Scientist: What surface of the target, a colicin immunity protein from Pseudomonadota, does this nanobody cover?

The target sequence is: MKNLDKNFLTETLQLVLDAIELHKNKMPAPLSIDVLNLVRKELEEMIKVMDPQIYTPSYPRFIIDWPDDTGLIEKLVDVDYYYKKIKNTK

The starting nanobody is: EVQLVESGGGVVQPGGSLRLSCAASGFISNSNAIYWYRQAAGIERELIATINYNGRDKYVDSVKGRFTISRDNSENTMYLQMNSLRAEDTGLYYCARTMVLDGGDLYWGQGTLVTVSS

The two are predicted to dock like this:
Amino acid sequence: MKNLDKNFLTETLQLVLDAIELHKNKMPAPLSIDVLNLVRKELEEMIKVMDPQIYTPSYPRFIIDWPDDTGLIEKLVDVDYYYKKIKNTK
Amino acid sequence: EVQLVESGGGVVQPGGSLRLSCAASGFISNSNAIYWYRQAAGIERELIATINYNGRDKYVDSVKGRFTISRDNSENTMYLQMNSLRAEDTGLYYCARTMVLDGGDLYWGQGTLVTVSS
Repeated sequence: MKNLDKNFLTETLQLVLDAIELHKNKMPAPLSIDVLNLVRKELEEMIKVMDPQIYTPSYPRFIIDWPDDTGLIEKLVDVDYYYKKIKNTK
Repeated sequence: EVQLVESGGGVVQPGGSLRLSCAASGFISNSNAIYWYRQAAGIERELIATINYNGRDKYVDSVKGRFTISRDNSENTMYLQMNSLRAEDTGLYYCARTMVLDGGDLYWGQGTLVTVSS
């Protein structure tokens, strides 16, 4: 099982920021700019909190059915899956 | 604080080659994408090439097949190999990176000038 830590979330956030930058420059990029902005804000909150009991992202329903030729969507699915399994001692 | 320093610009004939370097002070992690932008006189900077943490490179159509971006993490340096240069490639070339903790704002180098003329 992957160990979910802030580095894993930060790497995923970097890919989201890269996709946003590509959209700004009219280059092919995954997802829409609106979905990417939602995901960015939610990843930032997840990095801040690291506790699914306090914060649970809403983005997973917005990324299904998108083509995944970059690996970003698969990584976002993985992030959601492992984030929800974080076990904190309260 | 991260600083980016471009080098390798110069004057070259059409059809010639140059290799630009982008050296970073501070840590370049595998998670950081690096961008090359260029700016010709009188127009906006345009993104021309990028390489991300997993080694995927992307190019705009105008440079595809002529320019190659690469990264040397052991020396905190990224390169842009420019082949088959044309007059329209003349401009100021910048490397840039996004910073996750600063809301994704771009950080720019100072630029290095490339002049393609006969």

Colleague: It covers a mostly helical face running from target T10 to N25, where leucines lie among polar and acidic side chains. Nearby target loops carry M27, P28, D69 and T70. Numbering is sequential along each chain and follows no antibody scheme. Every structure and outcome here is a model's prediction, untested by experiment.

Scientist: The first round is S31K+G55A+R56A, in the binder's CDR1 and CDR2 loops. What do those residues touch?

Colleague: The starting design has no reliable placement on the target, so their contacts are unknown. Predicted affinity is about the same after the substitutions. The placement stays uncertain, and the starting design remains the current lead.

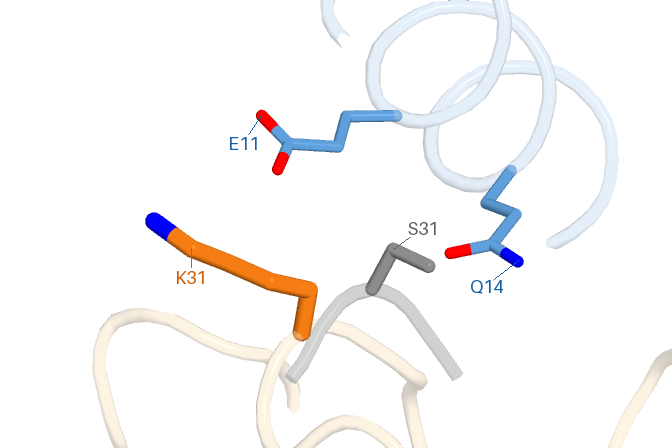
S31K is shown near target E11 and Q14, with the old side chain gray, the new one orange and target residues blue. The close-ups each come from a single predicted structure, whose polar contacts are dashed; the description keeps to bonds found in a majority of the models.

Scientist: What about A33R, in CDR1?

Colleague: The alanine's contacts are likewise unknown. Computed binding goes up, and this becomes the current lead. The binder now has a defined position, with R33 resting against target D18 and L22 and its backbone hydrogen bonding to D18. A longer, flexible polar side chain may suit this acidic patch better than a methyl group.

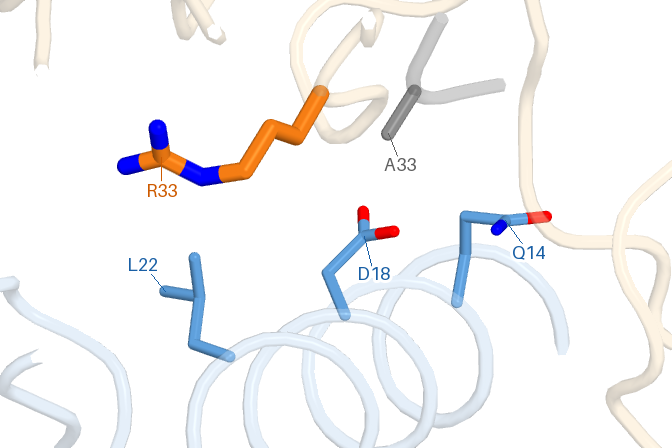
A33R is shown with target Q14, D18 and L22.

Scientist: In CDR2, K58 lies against target M27 and hydrogen bonds to the backbone of P28. What does K58Q do?

Colleague: Predicted affinity is higher, so Q58 is kept. It retains the hydrogen bond, though not the M27 contact. A neutral amide may be easier to accommodate than a charge beside these nonpolar loop residues.

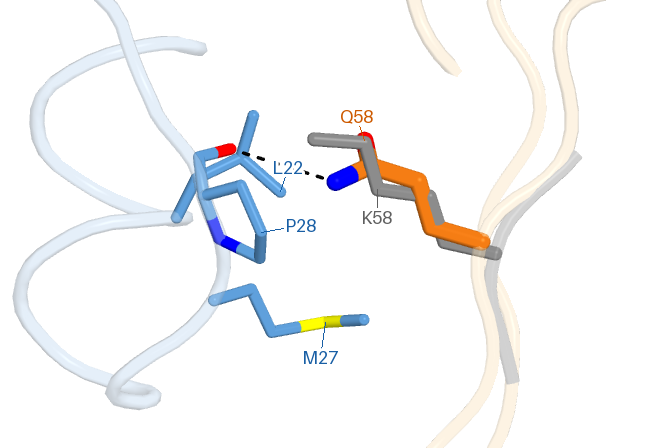
K58Q appears beside target L22, M27 and P28.

Scientist: How about R33Q+T50F+T98S?

Colleague: Binder R33 covers target D18 and L22, and T50 in CDR2 touches target M27. In CDR3, T98 hydrogen bonds to target Q14 and D18 and leans on E21. With all three substituted, computed binding goes down. Q33 meets target Q14 and D18, and F50 meets D18 and L22, but S98 keeps only a bond to Q14. Binder Y37 also loses its bond to target N25. Those losses may outweigh the gains, though no single substitution can be blamed.

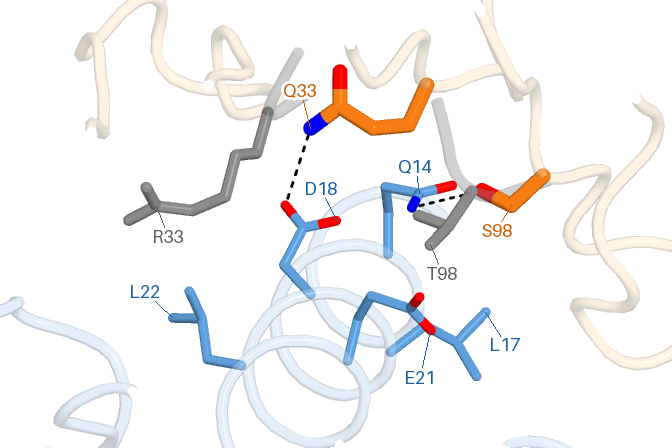
T98S and R33Q are shown with target Q14, L17, D18, E21 and L22.

Scientist: Back on the current lead, V100 in CDR3 nestles against target T10, L13, Q14 and L17. What happens with V100S?

Colleague: Predicted affinity is lower, so valine stays. Serine reaches only target L13 and Q14, and binder Q58 loses its hydrogen bond. A small hydroxyl group is probably a poor cover for this leucine patch.

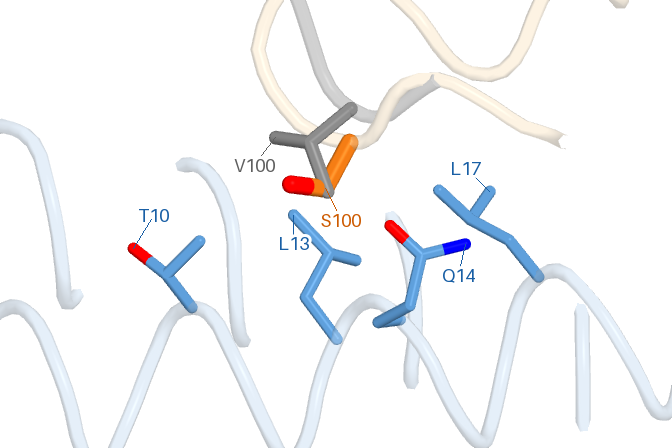
V100S is shown against target T10, L13, Q14 and L17.

Scientist: And R33E, replacing the arginine that sits over target D18 and L22?

Colleague: Computed binding goes down sharply, and the binder can no longer be placed reliably. The likely cause is repulsion between the new glutamate and target D18. The current lead keeps R33.

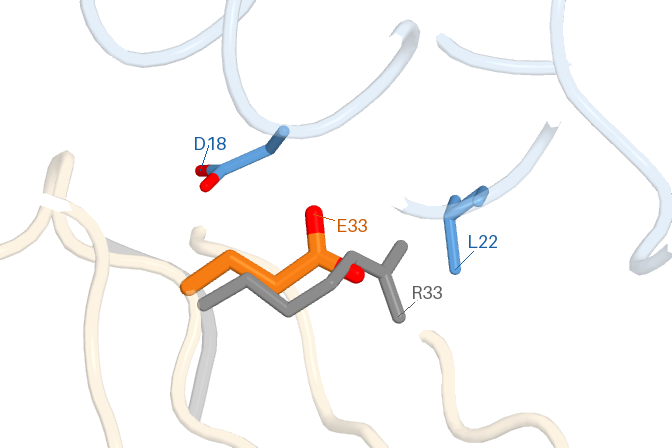
R33E appears with target D18 and L22.

Scientist: What comes of R56T+T98K+G104Q?

Colleague: Binder R56 only grazes target D69, and G104 in CDR3 grazes target L17 and R40, while T98 has its bonds to Q14 and D18. The combination has lower predicted affinity and is dropped. K98 gains a salt bridge to target E21, but gives up the D18 bond and approaches the positive target K24, which may cancel the benefit. T56 and Q104 make little or no contact, and their share of the result is unresolved.

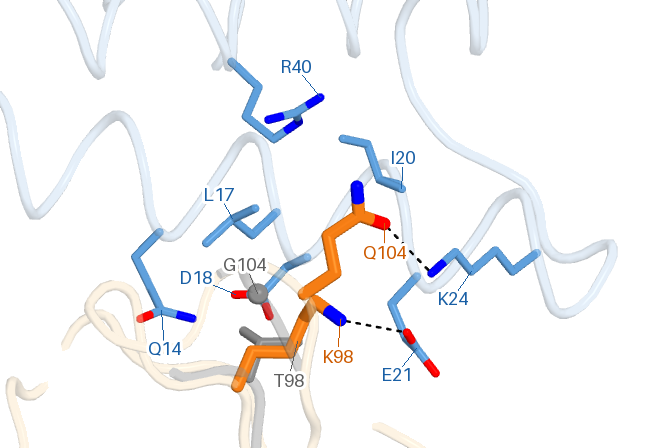
T98K and G104Q are shown with target residues including Q14, D18, E21, K24 and R40.

Scientist: Next is R33Y+Y35H+Q58Y. What does Y35 do beforehand?

Colleague: From CDR1, it hydrogen bonds to target D18 and lies against E21. Binder R33 covers target D18 and L22, and Q58 bonds to the target's P28 backbone. Predicted affinity is far lower with the three substitutions. No dependable structure emerges to show which is responsible, and none is kept.

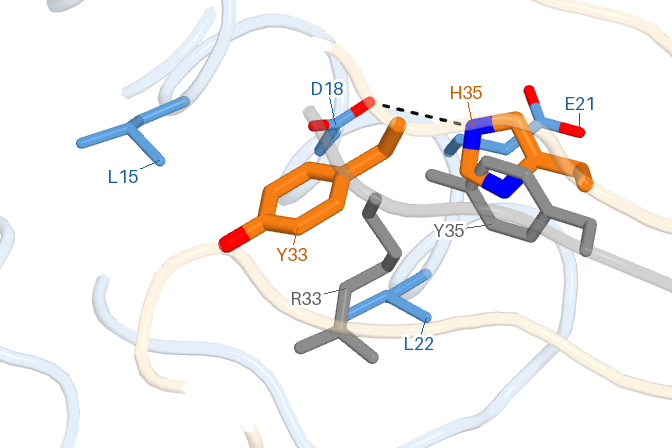
R33Y and Y35H are shown near target L15, D18, E21 and L22.

Scientist: What if Y35H is made alone, at that same contact with target D18 and E21?

Colleague: Computed binding again goes down steeply, with no reliable placement, so Y35 stays. This substitution could account for the previous round by itself, although that does not clear the other two. Histidine is shorter and probably cannot reach target D18 as the tyrosine hydroxyl does.

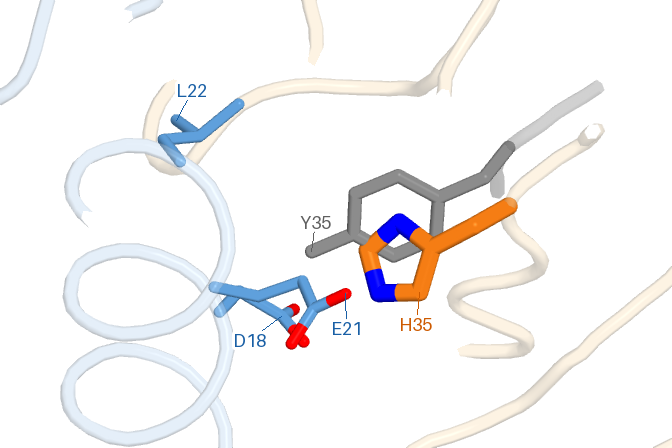
Y35H appears beside target D18, E21 and L22.

Scientist: In CDR2, N54 has no lasting contact, while T98 engages target Q14, D18 and E21. How does N54R+T98V fare?

Colleague: Predicted affinity is higher, and the pair joins the current lead. R54 forms a salt bridge with target E74. V98 keeps its backbone bond to target Q14 and fits against L17, D18 and E21, although binder R33 loses its backbone bond. Either the new charge pair or valine's nonpolar version of the threonine shape could explain the gain.

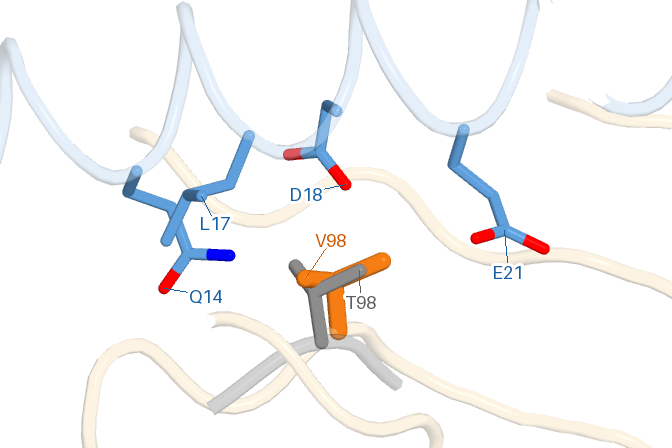
T98V is shown with target Q14, L17, D18 and E21.

Scientist: Then comes N32Y+V98P. N32 in CDR1 just brushes target Q14 and D18, and V98 sits as you describe. What follows?

Colleague: Computed binding goes down a long way, the placement becomes uncertain, and the pair is discarded. Proline has no backbone NH to donate and restricts the loop, so it plausibly breaks the bond to target Q14. This round does not separate its effect from the tyrosine's.

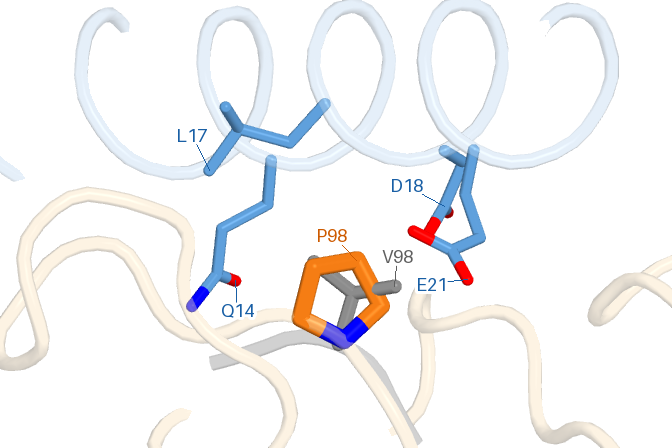
V98P is shown against target Q14, L17, D18 and E21.

Scientist: Neither S29 in CDR1 nor D57 in CDR2 touches the target consistently. What about S29I+D57T?

Colleague: Computed binding goes up, and both are carried forward. Neither new residue makes a stable contact, and binder S31 loses touch with target Q14 and L15. The contacts do not explain this gain.

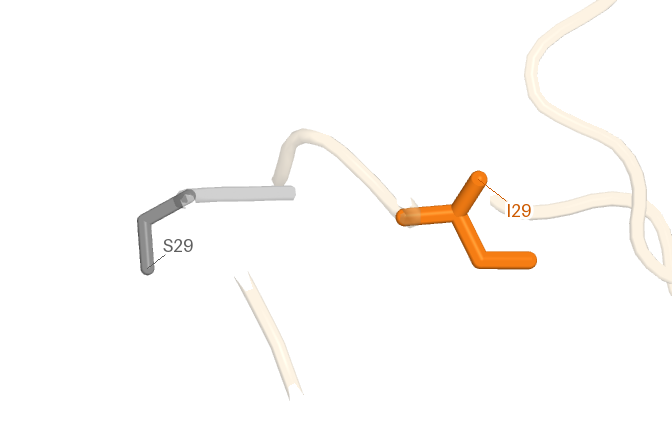
S29I is shown with the old binder laid onto the new pose and no target residue close enough to draw.

Scientist: Y53 in CDR2 rests on target L15 and hydrogen bonds to the backbone of T70. What does Y53R change?

Colleague: Predicted affinity is essentially unchanged, and Y53 stays. Arginine keeps the L15 contact without the hydrogen bond, suggesting that this bond is dispensable.

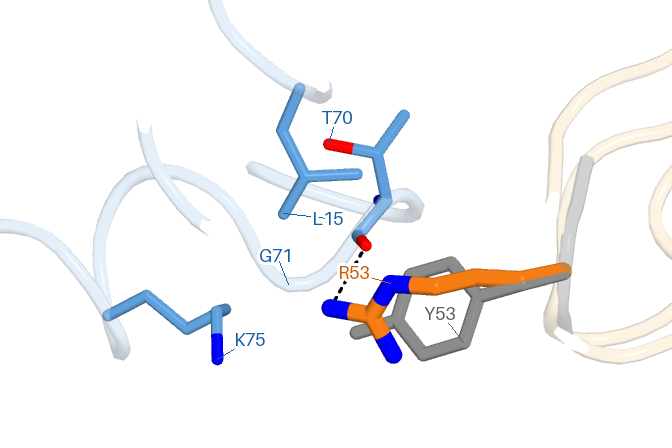
Y53R appears with target L15, T70, G71 and K75.

Scientist: Q58K restores the original lysine where glutamine bonds to the target's P28 backbone. What is the result?

Colleague: Predicted affinity is lower, so glutamine remains. K58 keeps that bond and touches target M27, but the salt bridge between binder R54 and target E74 disappears. Both directions of this swap favor glutamine, which supports the idea that a charge is unwelcome here.

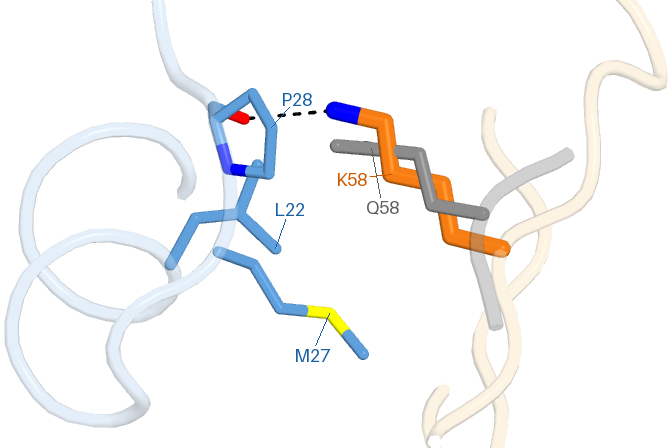
Q58K is shown beside target L22, M27 and P28.

Scientist: And D105N, at a CDR3 position with no persistent target contact?

Colleague: Computed binding holds about level, and the current lead is unchanged. Asparagine finds no partner either, so this charge probably matters little to the interface.

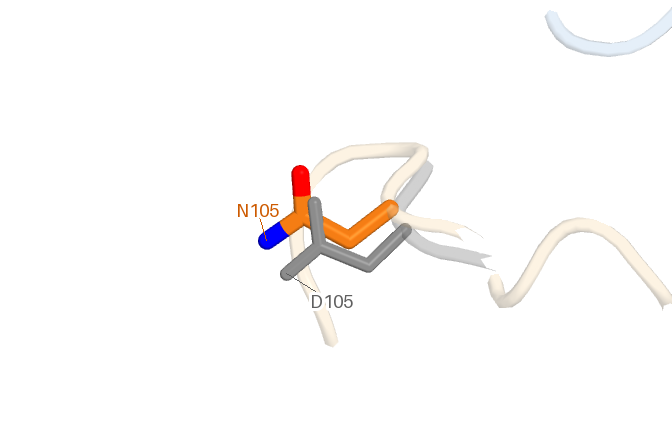
D105N is shown with no target residue near enough to draw.

Scientist: How does CDR1 respond to I28T+N32Y+R33Q?

Colleague: Beforehand, I28 has no regular contact, N32 skims target Q14, and R33 covers target D18 and L22. Predicted affinity is higher, and all three enter the current lead. Y32 settles against target Q14, Q33 keeps the D18 contact, and T28 stays free. The ring's fuller contact may help, though it is not isolated. Evidently position 33 can do without a positive charge, and proline looks the likelier culprit in N32Y+V98P.

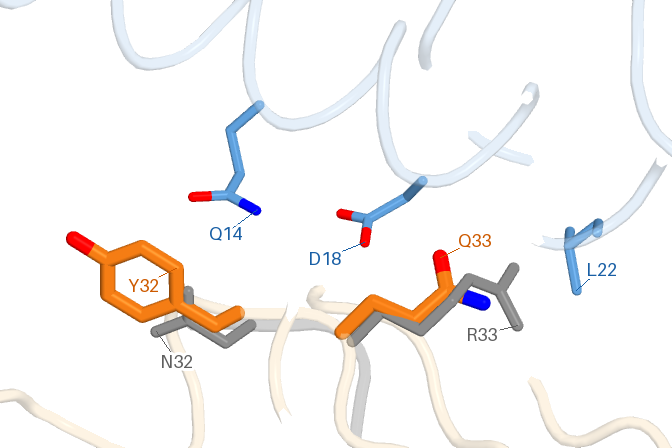
R33Q and N32Y are shown with target Q14, D18 and L22.

Scientist: V98 still bonds through its backbone to target Q14 and contacts L17, D18 and E21. What about V98I?

Colleague: There is little change in computed binding, so valine stays. Isoleucine keeps those contacts except D18, while binder Y35 and Y37 lose bonds to the target's D18 backbone and N25, respectively. The extra carbon seems tolerated without adding anything.

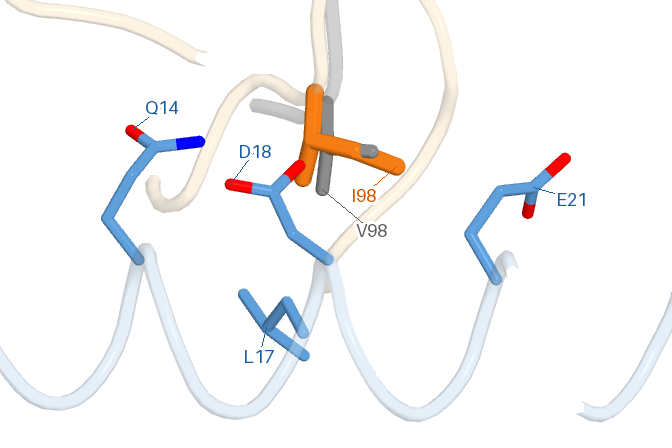
V98I appears against target Q14, L17, D18 and E21.

Scientist: Binder Q33 and V98 both touch target D18. What happens with Q33W+V98L?

Colleague: Predicted affinity is much lower, and neither is kept. W33 contacts target D18 and L22. L98 keeps the backbone bond but loses target E21, and binder Y35 loses its bond to the D18 backbone. Two larger side chains may crowd this spot, though either could be chiefly responsible.

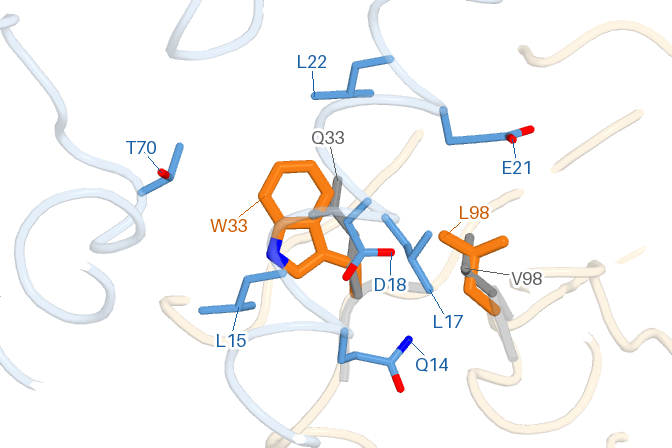
V98L and Q33W are shown with target residues including Q14, L17, D18, E21 and L22.

Scientist: In the current lead, R56 lies against target D69 and forms a salt bridge with it. What does R56Y do?

Colleague: Computed binding stays roughly where it is, and R56 is retained. Y56 rests on target T70, while binder R54 loses its contact there. The D69 salt bridge therefore appears replaceable.

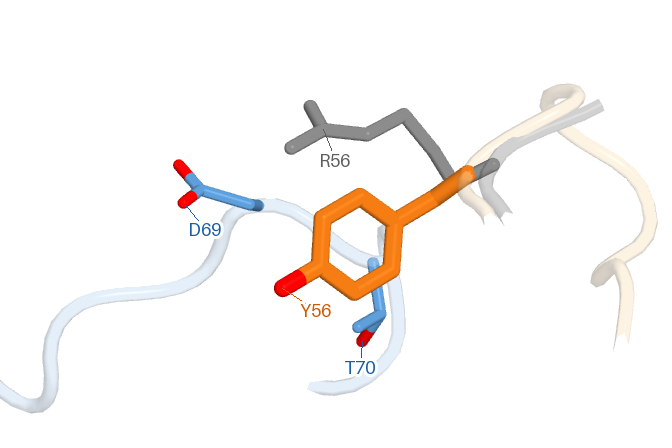
R56Y appears beside target D69 and T70.

Scientist: Which design comes out best overall?

Colleague: It carries I28T+S29I+N32Y+A33Q+N54R+D57T+K58Q+T98V relative to the start. Its predicted affinity is far higher, and its interface is modelled with confidence.

Its sequence is: EVQLVESGGGVVQPGGSLRLSCAASGFTINSYQIYWYRQAAGIERELIATINYRGRTQYVDSVKGRFTISRDNSENTMYLQMNSLRAEDTGLYYCARVMVLDGGDLYWGQGTLVTVSS

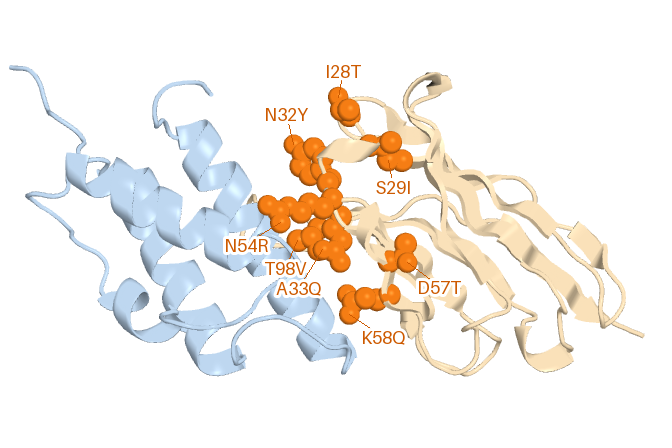
The whole final complex shows the target in pale blue and the binder in pale orange, with side chains that differ from the start as orange spheres.

Scientist: So what does this target want from a binder?

Colleague: The predictions favor a close fit around target Q14, L17, D18 and E21. On the binder, that means tyrosine at 35 to hydrogen bond with D18, a compact beta-branched residue such as valine at 98 with its backbone available to Q14, and a nonpolar side chain at 100 over target L13 and L17. Position 33 accepts arginine or, alongside Y32 and T28, glutamine.

Around that center, framework Y37 bonds to target E21 and N25, and framework L47 covers target N25 and M27. The predictions prefer glutamine to lysine at binder 58. Arginines at 54 and 56 pair with target E74 and D69, though the first is never tested alone and the second can be exchanged.

On the binder, the predictions argue against an acid at 33, histidine at 35 and serine at 100. Less directly, since the evidence comes from combined substitutions, they also discourage large aromatics at 33 and proline, lysine, serine or leucine at 98.